Biochemist: The target is the cold shock-like protein CspD from Gammaproteobacteria: MAVGKVKWFNNAKGFGFIVPEDGGEDIFAHYSTIQMEGYRSLKAGQEVTYDVQQGPKGLHAENIGFLEEPER

The starting binder is a nanobody: DVQLVESGGGLVQPGGSLRLSCAASGFTSRRRVLGWFRQAPGKEREFIGAIRWDDGKTYYADSEQGRFTISRDNSKNTLYLQMNSLRPEDTAVYYCAKTRVITQNVARLDYYGYWGQGTLVTVSS

Folding the sequences together gives this model.
Amino acid sequence: MAVGKVKWFNNAKGFGFIVPEDGGEDIFAHYSTIQMEGYRSLKAGQEVTYDVQQGPKGLHAENIGFLEEPER
Amino acid sequence: DVQLVESGGGLVQPGGSLRLSCAASGFTSRRRVLGWFRQAPGKEREFIGAIRWDDGKTYYADSEQGRFTISRDNSKNTLYLQMNSLRPEDTAVYYCAKTRVITQNVARLDYYGYWGQGTLVTVSS
């Protein structure tokens, strides 16, 4: 499981990019990989969890989830 | 502080029943998912099931055979695991845990960020 922040997401086209917490290349994010039924978009700055997959056009996010605020 | 404290473990004979409790405190999120895991000696930590606190929806591991029931008591902020028809292979340390990821997939170990100390259950004659 990797952690990152949404860089941008185009709601009309249903994709965007995630900036990995640990650095490296931006990760492509498609709405179909969001682990919440009915979710079709992400918001810039949103903290997300994901699995990294190597795709034909570069790194893709799979199993996108939302990171909770830390409990104190 | 987030705290999870399991209790109710002990020695039980095969075929017996036991109810485990998990006292939960220090949570500020309404979107809580709490789960039960176990770890037998020499094995990896295994998902048993979970409950979504808001509405009480339960999730069980695909390998679950219907012997275990998860419930909660909102007034006591307590999670329960009722275990019936216990077998020697159920011998393990049982853990209460809470997710740090908002997701429909609640069975992944790496989605849980808060853990109790565990309570030992021994099933033996």

Where do they meet?

Structural biologist: Mostly along the nanobody's CDR3, which pairs its backbone with target Q35, F66 and E68 and forms salt bridges to D51 and E68. CDR1 reaches E71 in the target's acidic tail. Numbering is sequential along each chain, without an antibody scheme. Every structure and outcome here is computed, not measured.

Biochemist: The first round combines T28R in CDR1 with T103I, Y111W and Y114Q in CDR3. What happens?

Structural biologist: It ranks far worse. Originally, binder T28 hydrogen-bonds to target E71, Y114 grazes that residue, and T103 and Y111 hydrogen-bond to target Q35. The variant cannot be placed reliably, and no single replacement can be blamed.

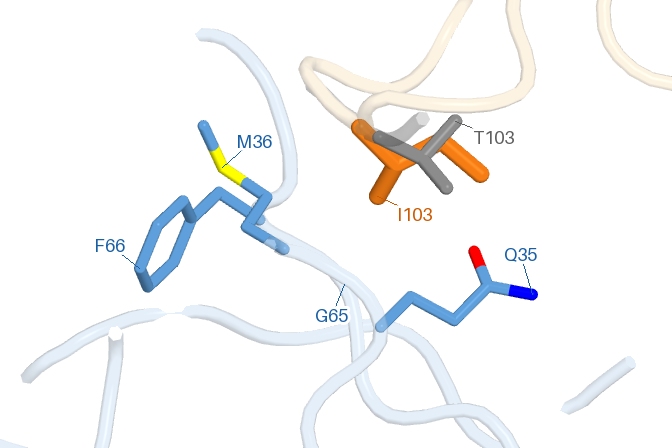
T103I near target Q35, M36, G65 and F66, with the old side chain gray, the new one orange and target residues blue. Throughout, dashed lines are the polar contacts of just the one model drawn; the discussion ignores those that don't recur across predictions.

Biochemist: What about F27N, I102L, Q104V and D110E?

Structural biologist: That is a far poorer predicted binder. Binder I102 and Q104 normally pair with the backbones of target F66 and Q35, while F27 brushes target E71 and D110 rests against target M1. The new arrangement is too uncertain to interpret.

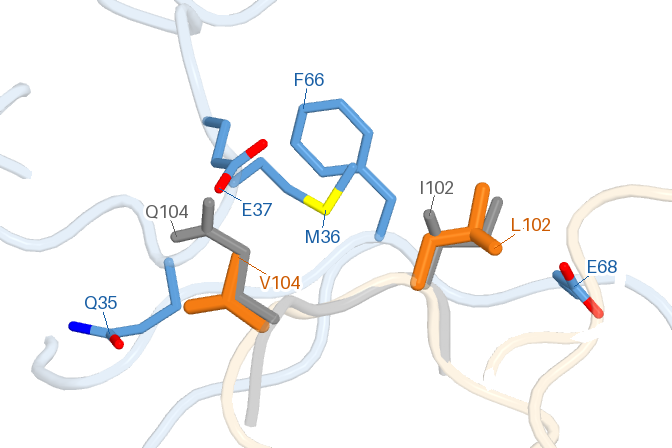
I102L and Q104V beside target Q35, M36, E37, F66 and E68.

Biochemist: And D110S alone, in CDR3?

Structural biologist: The calculation strongly disfavors it. The aspartate lies against target M1, and with serine no dependable pose emerges. That modest contact hardly explains so large an effect.

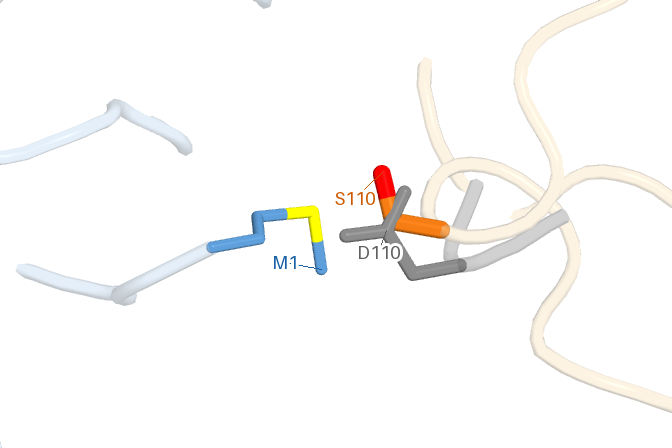
D110S beside target M1.

Biochemist: How does T103Q fare?

Structural biologist: The modelled interface improves, and this becomes the working design. Threonine hydrogen-bonds to target Q35; glutamine packs against Q35 and hydrogen-bonds to the backbone of target N63. Its longer reach plausibly outweighs the loss of binder V101's contact with target G65.

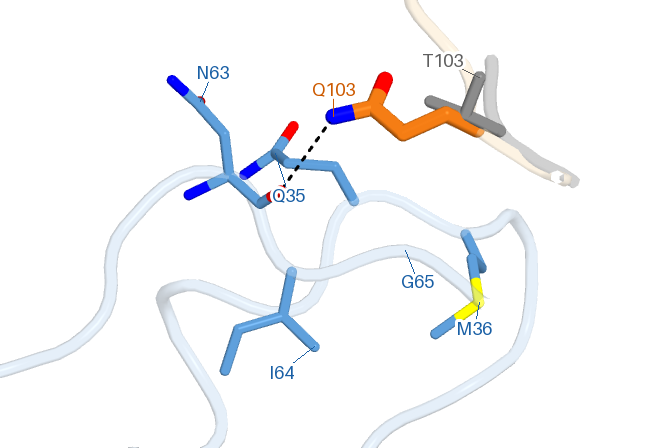
T103Q among target Q35, M36, N63 and G65.

Biochemist: What does K98N do, at the base of CDR3?

Structural biologist: It ranks worse than the working design. Lysine forms a salt bridge with target E68, whereas the shorter, neutral asparagine finds no lasting partner. Losing that charge pair probably costs more than binder I102 gains by packing against target M36.

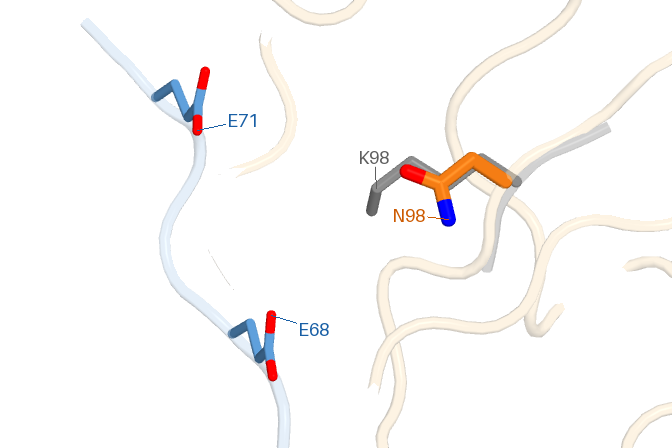
K98N with target E68 and E71.

Biochemist: And Q104I?

Structural biologist: The ranking is essentially unchanged, so glutamine stays. Isoleucine keeps the backbone hydrogen bond and packing with target Q35 but gives up M36 and E37, suggesting that glutamine's extra contacts add little here.

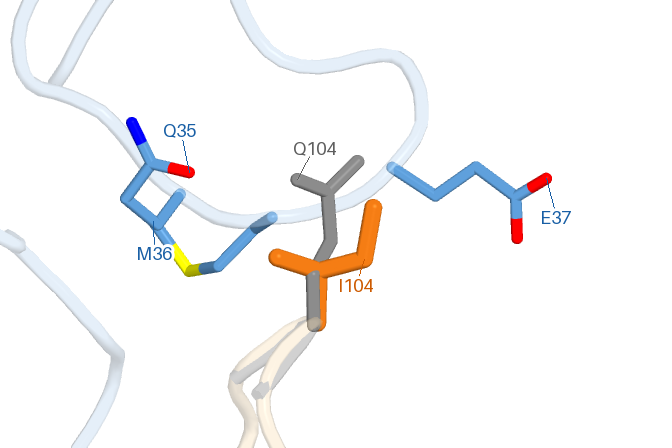
Q104I beside target Q35, M36 and E37.

Biochemist: Further along CDR3, what about R108I?

Structural biologist: The modelled interface deteriorates sharply. Arginine's salt bridge to target D51 disappears, and isoleucine makes no persistent contact, though binder I102 again picks up target M36. A hydrocarbon side chain cannot complement a carboxylate, which likely explains the penalty.

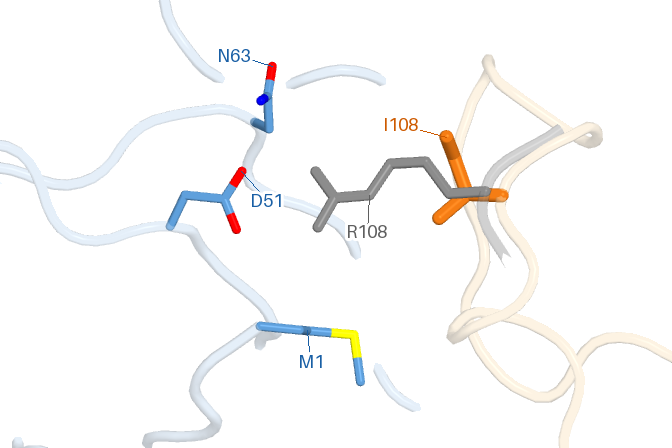
R108I with target M1, D51 and N63.

Biochemist: How does R100T compare?

Structural biologist: It is a poorer predicted binder. Both residues make the backbone hydrogen bond to target E68, while binder Q104 trades packing against target E37 for a hydrogen bond to Q35. The contacts offer no clear cause, though positive charge may suit the acidic tail.

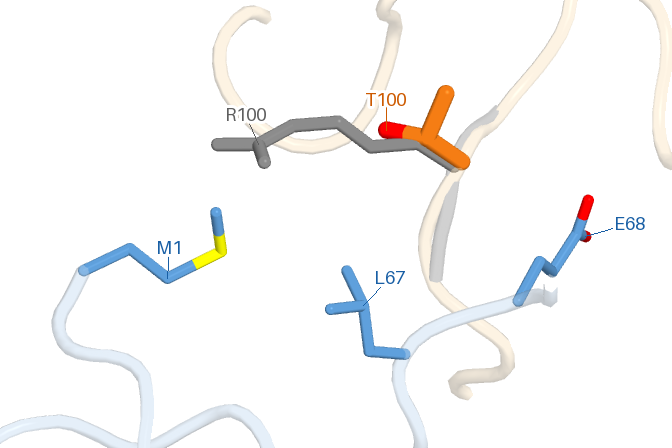
R100T near target M1, L67 and E68.

Biochemist: The next round has D54I in CDR2, plus I102L, Q104N and D110S. What is the result?

Structural biologist: It ranks better, and all four enter the working design. Binder L102 keeps the backbone bond to target F66, with its packing shifting from F66 and E68 to M36 and E68. Binder N104 adds hydrogen bonds to the backbones of target Q35 and E37. Binder S110 packs against target M1, which D110 by now only grazes, and position 54 has no stable contact either way.

Elsewhere, binder S29 gains a hydrogen bond to target E68, R31 meets target M36, and V101 exchanges target M1 for G65. D110S is strongly disfavored alone in the starting design, so its effect either depends on context or is outweighed here.

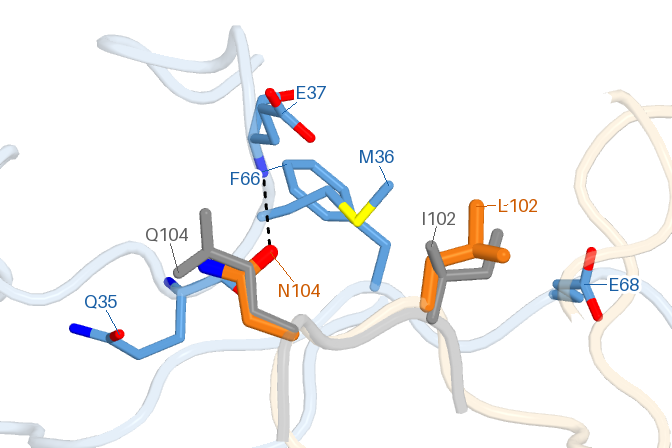
Q104N and I102L with target Q35, M36, E37, F66 and E68.

Biochemist: What if N104Q restores the glutamine?

Structural biologist: The calculation disfavors it, which isolates a contribution from asparagine. Glutamine still bonds to target Q35, but the extra bonds to the Q35 and E37 backbones go, along with packing against M36. Binder R31 also loses target M36, and Q103 its bond to target N63. The shorter amide seems better spaced for this loop.

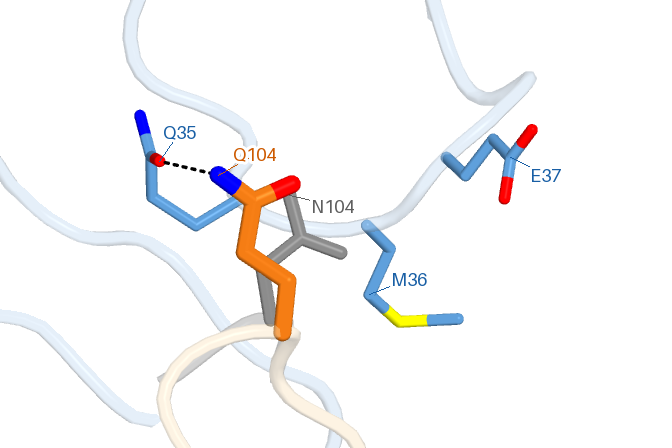
N104Q beside target Q35, M36 and E37.

Biochemist: And T99N, early in CDR3?

Structural biologist: That gives a better predicted binder and is carried forward. Either residue only skims target E68. However, binder F27 now packs against target E71 and R100 against target P70, while K98 loses a salt bridge to target E71. The benefit may be indirect, through the loop's shape.

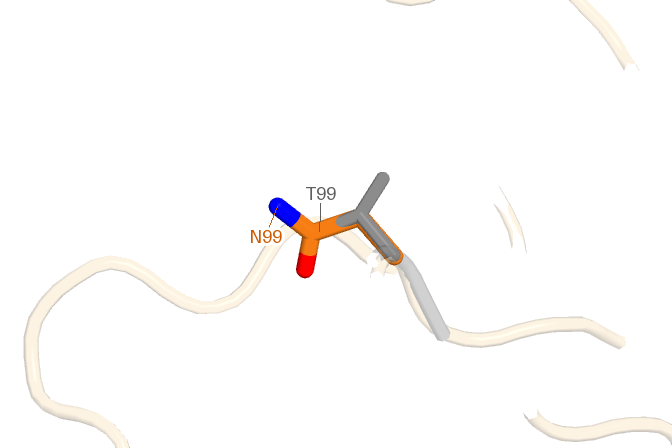
T99N, with no target residue close enough to draw.

Biochemist: Next door, what does R100P do?

Structural biologist: It ranks far worse. Arginine lies against target L67 and P70 and pairs its backbone with E68; the proline variant has no trustworthy pose. Proline lacks a backbone NH and restricts the chain, so it may disrupt the pairing that threonine preserves.

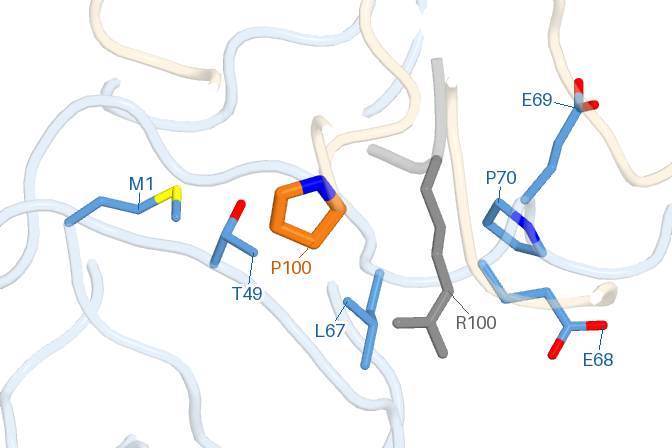
R100P near target L67, E68, E69 and P70.

Biochemist: Over in CDR1, how about F27R?

Structural biologist: The modelled interface deteriorates. Phenylalanine packs against target E71, whereas arginine contacts target P70 and R72, bringing two positive charges together. Binder V2 and T28 also lose their hold on E71. Both the repulsion and those losses may contribute.

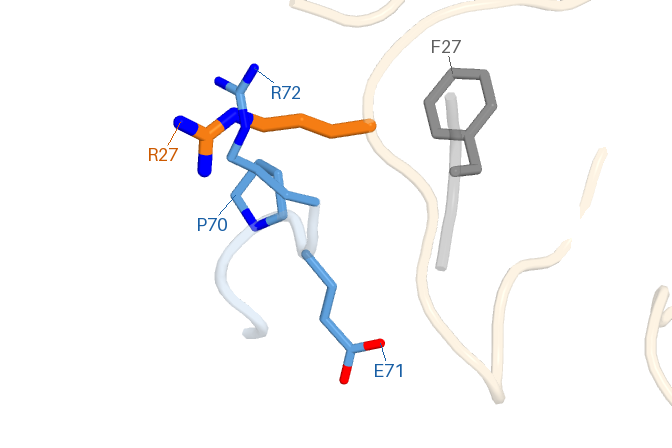
F27R beside target P70, E71 and R72.

Biochemist: Suppose R100S, L102D, R108I and Y114P come together?

Structural biologist: The set is heavily disfavored. In the working design, these positions respectively engage target L67, E68 and P70; M36, F66 and E68; D51; and E71. The variant has no reliable placement. Aspartate near methionine and phenylalanine looks unsuitable, but R108I already carries a large penalty alone.

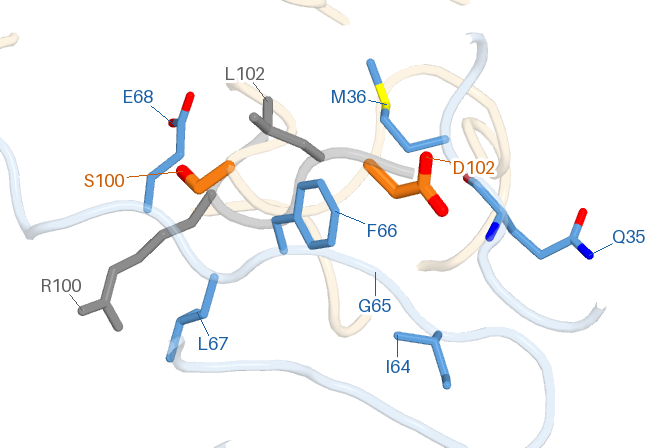
R100S and L102D laid onto the earlier design's pose, near target M36, F66, L67 and E68.

Biochemist: What about R31W, K98N, Q103E and N104V?

Structural biologist: They make a much poorer predicted binder. Binder R31 only brushes target M36 and Y39, but the other three supply the salt bridge to target E68 and hydrogen bonds to N63, Q35 and E37. Without a credible new pose, their effects cannot be traced.

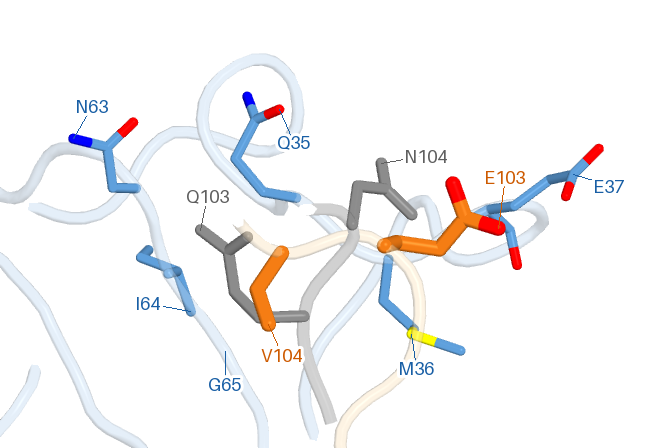
Q103E and N104V laid onto the earlier design's pose, near target Q35, E37 and N63.

Biochemist: And F27L, V101K, S110T and Y111I?

Structural biologist: This round ranks far worse. Beforehand, binder F27 meets target E71, V101 nestles against target T49 and G65, and S110 and Y111 contact target M1. Lysine might fit badly in valine's place, but the variant's position is unresolved and any of the four could matter.

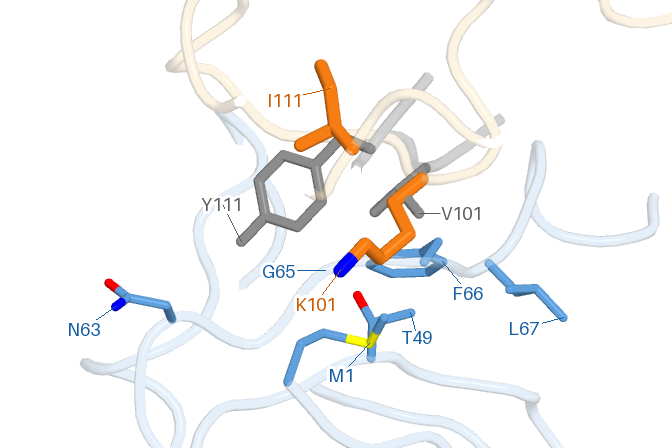
V101K and Y111I near target M1, T49 and G65.

Biochemist: What happens with Y114N alone?

Structural biologist: The calculation disfavors it by a wide margin. Tyrosine packs against target E71 and hydrogen-bonds to its backbone; with asparagine, no convincing complex is predicted. The smaller residue presumably lacks the reach and surface to do both jobs.

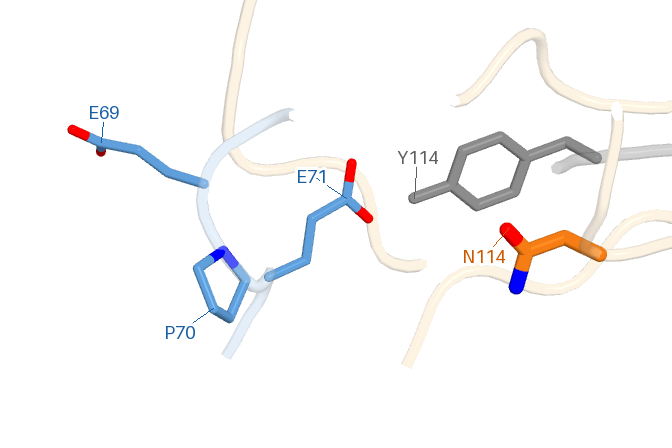
Y114N beside target E69, P70 and E71.

Biochemist: How do R30S, N99R, L102I and Q103T fare?

Structural biologist: The modelled interface deteriorates greatly. Binder position 30 still has no stable contact, and 99 still skims target E68. Binder I102 keeps its backbone bond to target F66 but loses packing there, and T103 lacks the bond to target N63. Binder R100 loses target P70, while N104 trades a bond to target Q35's backbone for packing against E37. These losses may add up, though none is isolated.

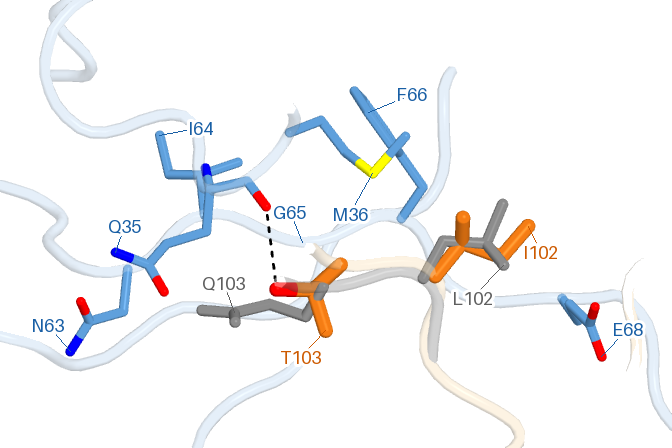
L102I and Q103T among target Q35, M36, N63, F66 and E68.

Biochemist: And R108K?

Structural biologist: It ranks worse, so arginine stays. Lysine keeps the charge but scarcely reaches target D51, and the salt bridge is lost. Together with R108I, this suggests that arginine's length and broad guanidinium group matter as well as its charge.

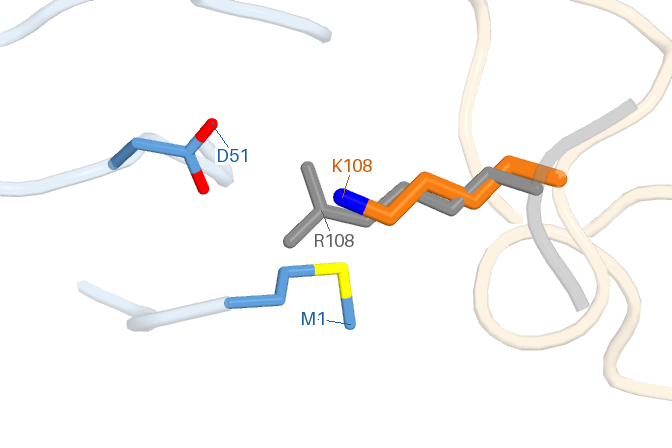
R108K with target M1 and D51.

Biochemist: Which design comes out best overall?

Structural biologist: The one carrying D54I, T99N, I102L, T103Q, Q104N and D110S. It ranks far better than the start and has a confidently predicted interface: DVQLVESGGGLVQPGGSLRLSCAASGFTSRRRVLGWFRQAPGKEREFIGAIRWIDGKTYYADSEQGRFTISRDNSKNTLYLQMNSLRPEDTAVYYCAKNRVLQNNVARLSYYGYWGQGTLVTVSS

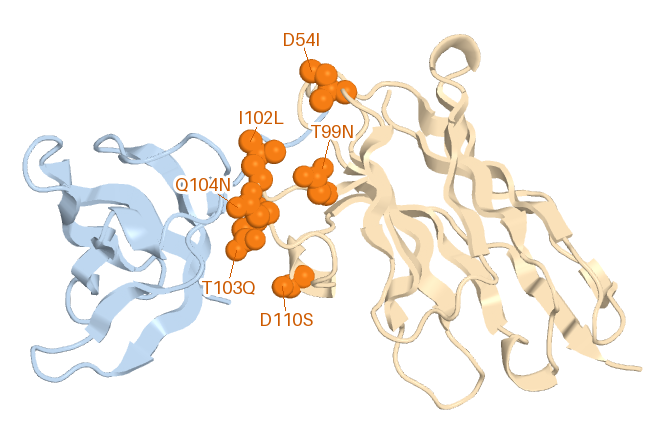
The whole final complex, with the target pale blue, the binder pale orange and side chains that differ from the start as orange spheres.

Biochemist: So what does this target want from a binder?

Structural biologist: The predictions favor a CDR3 whose backbone at 100, 102 and 104 pairs with target E68, F66 and Q35. Along it, they prefer arginine at 100, glutamine at 103 to reach target N63, and asparagine at 104 for the backbone of target Q35 and E37. Hydrophobic V101 and L102 supply packing, as do S110 and Y111 against target M1, though their individual benefits are unproven.

Around that core, the predictions favor binder K98 opposite target E68, R108 opposite target D51, and aromatic F27 and Y114 against target E71, with N99 apparently helping indirectly. They argue against proline at 100, shortening or neutralizing the salt-bridging side chains, shrinking Y114, and placing positive charge beside target R72.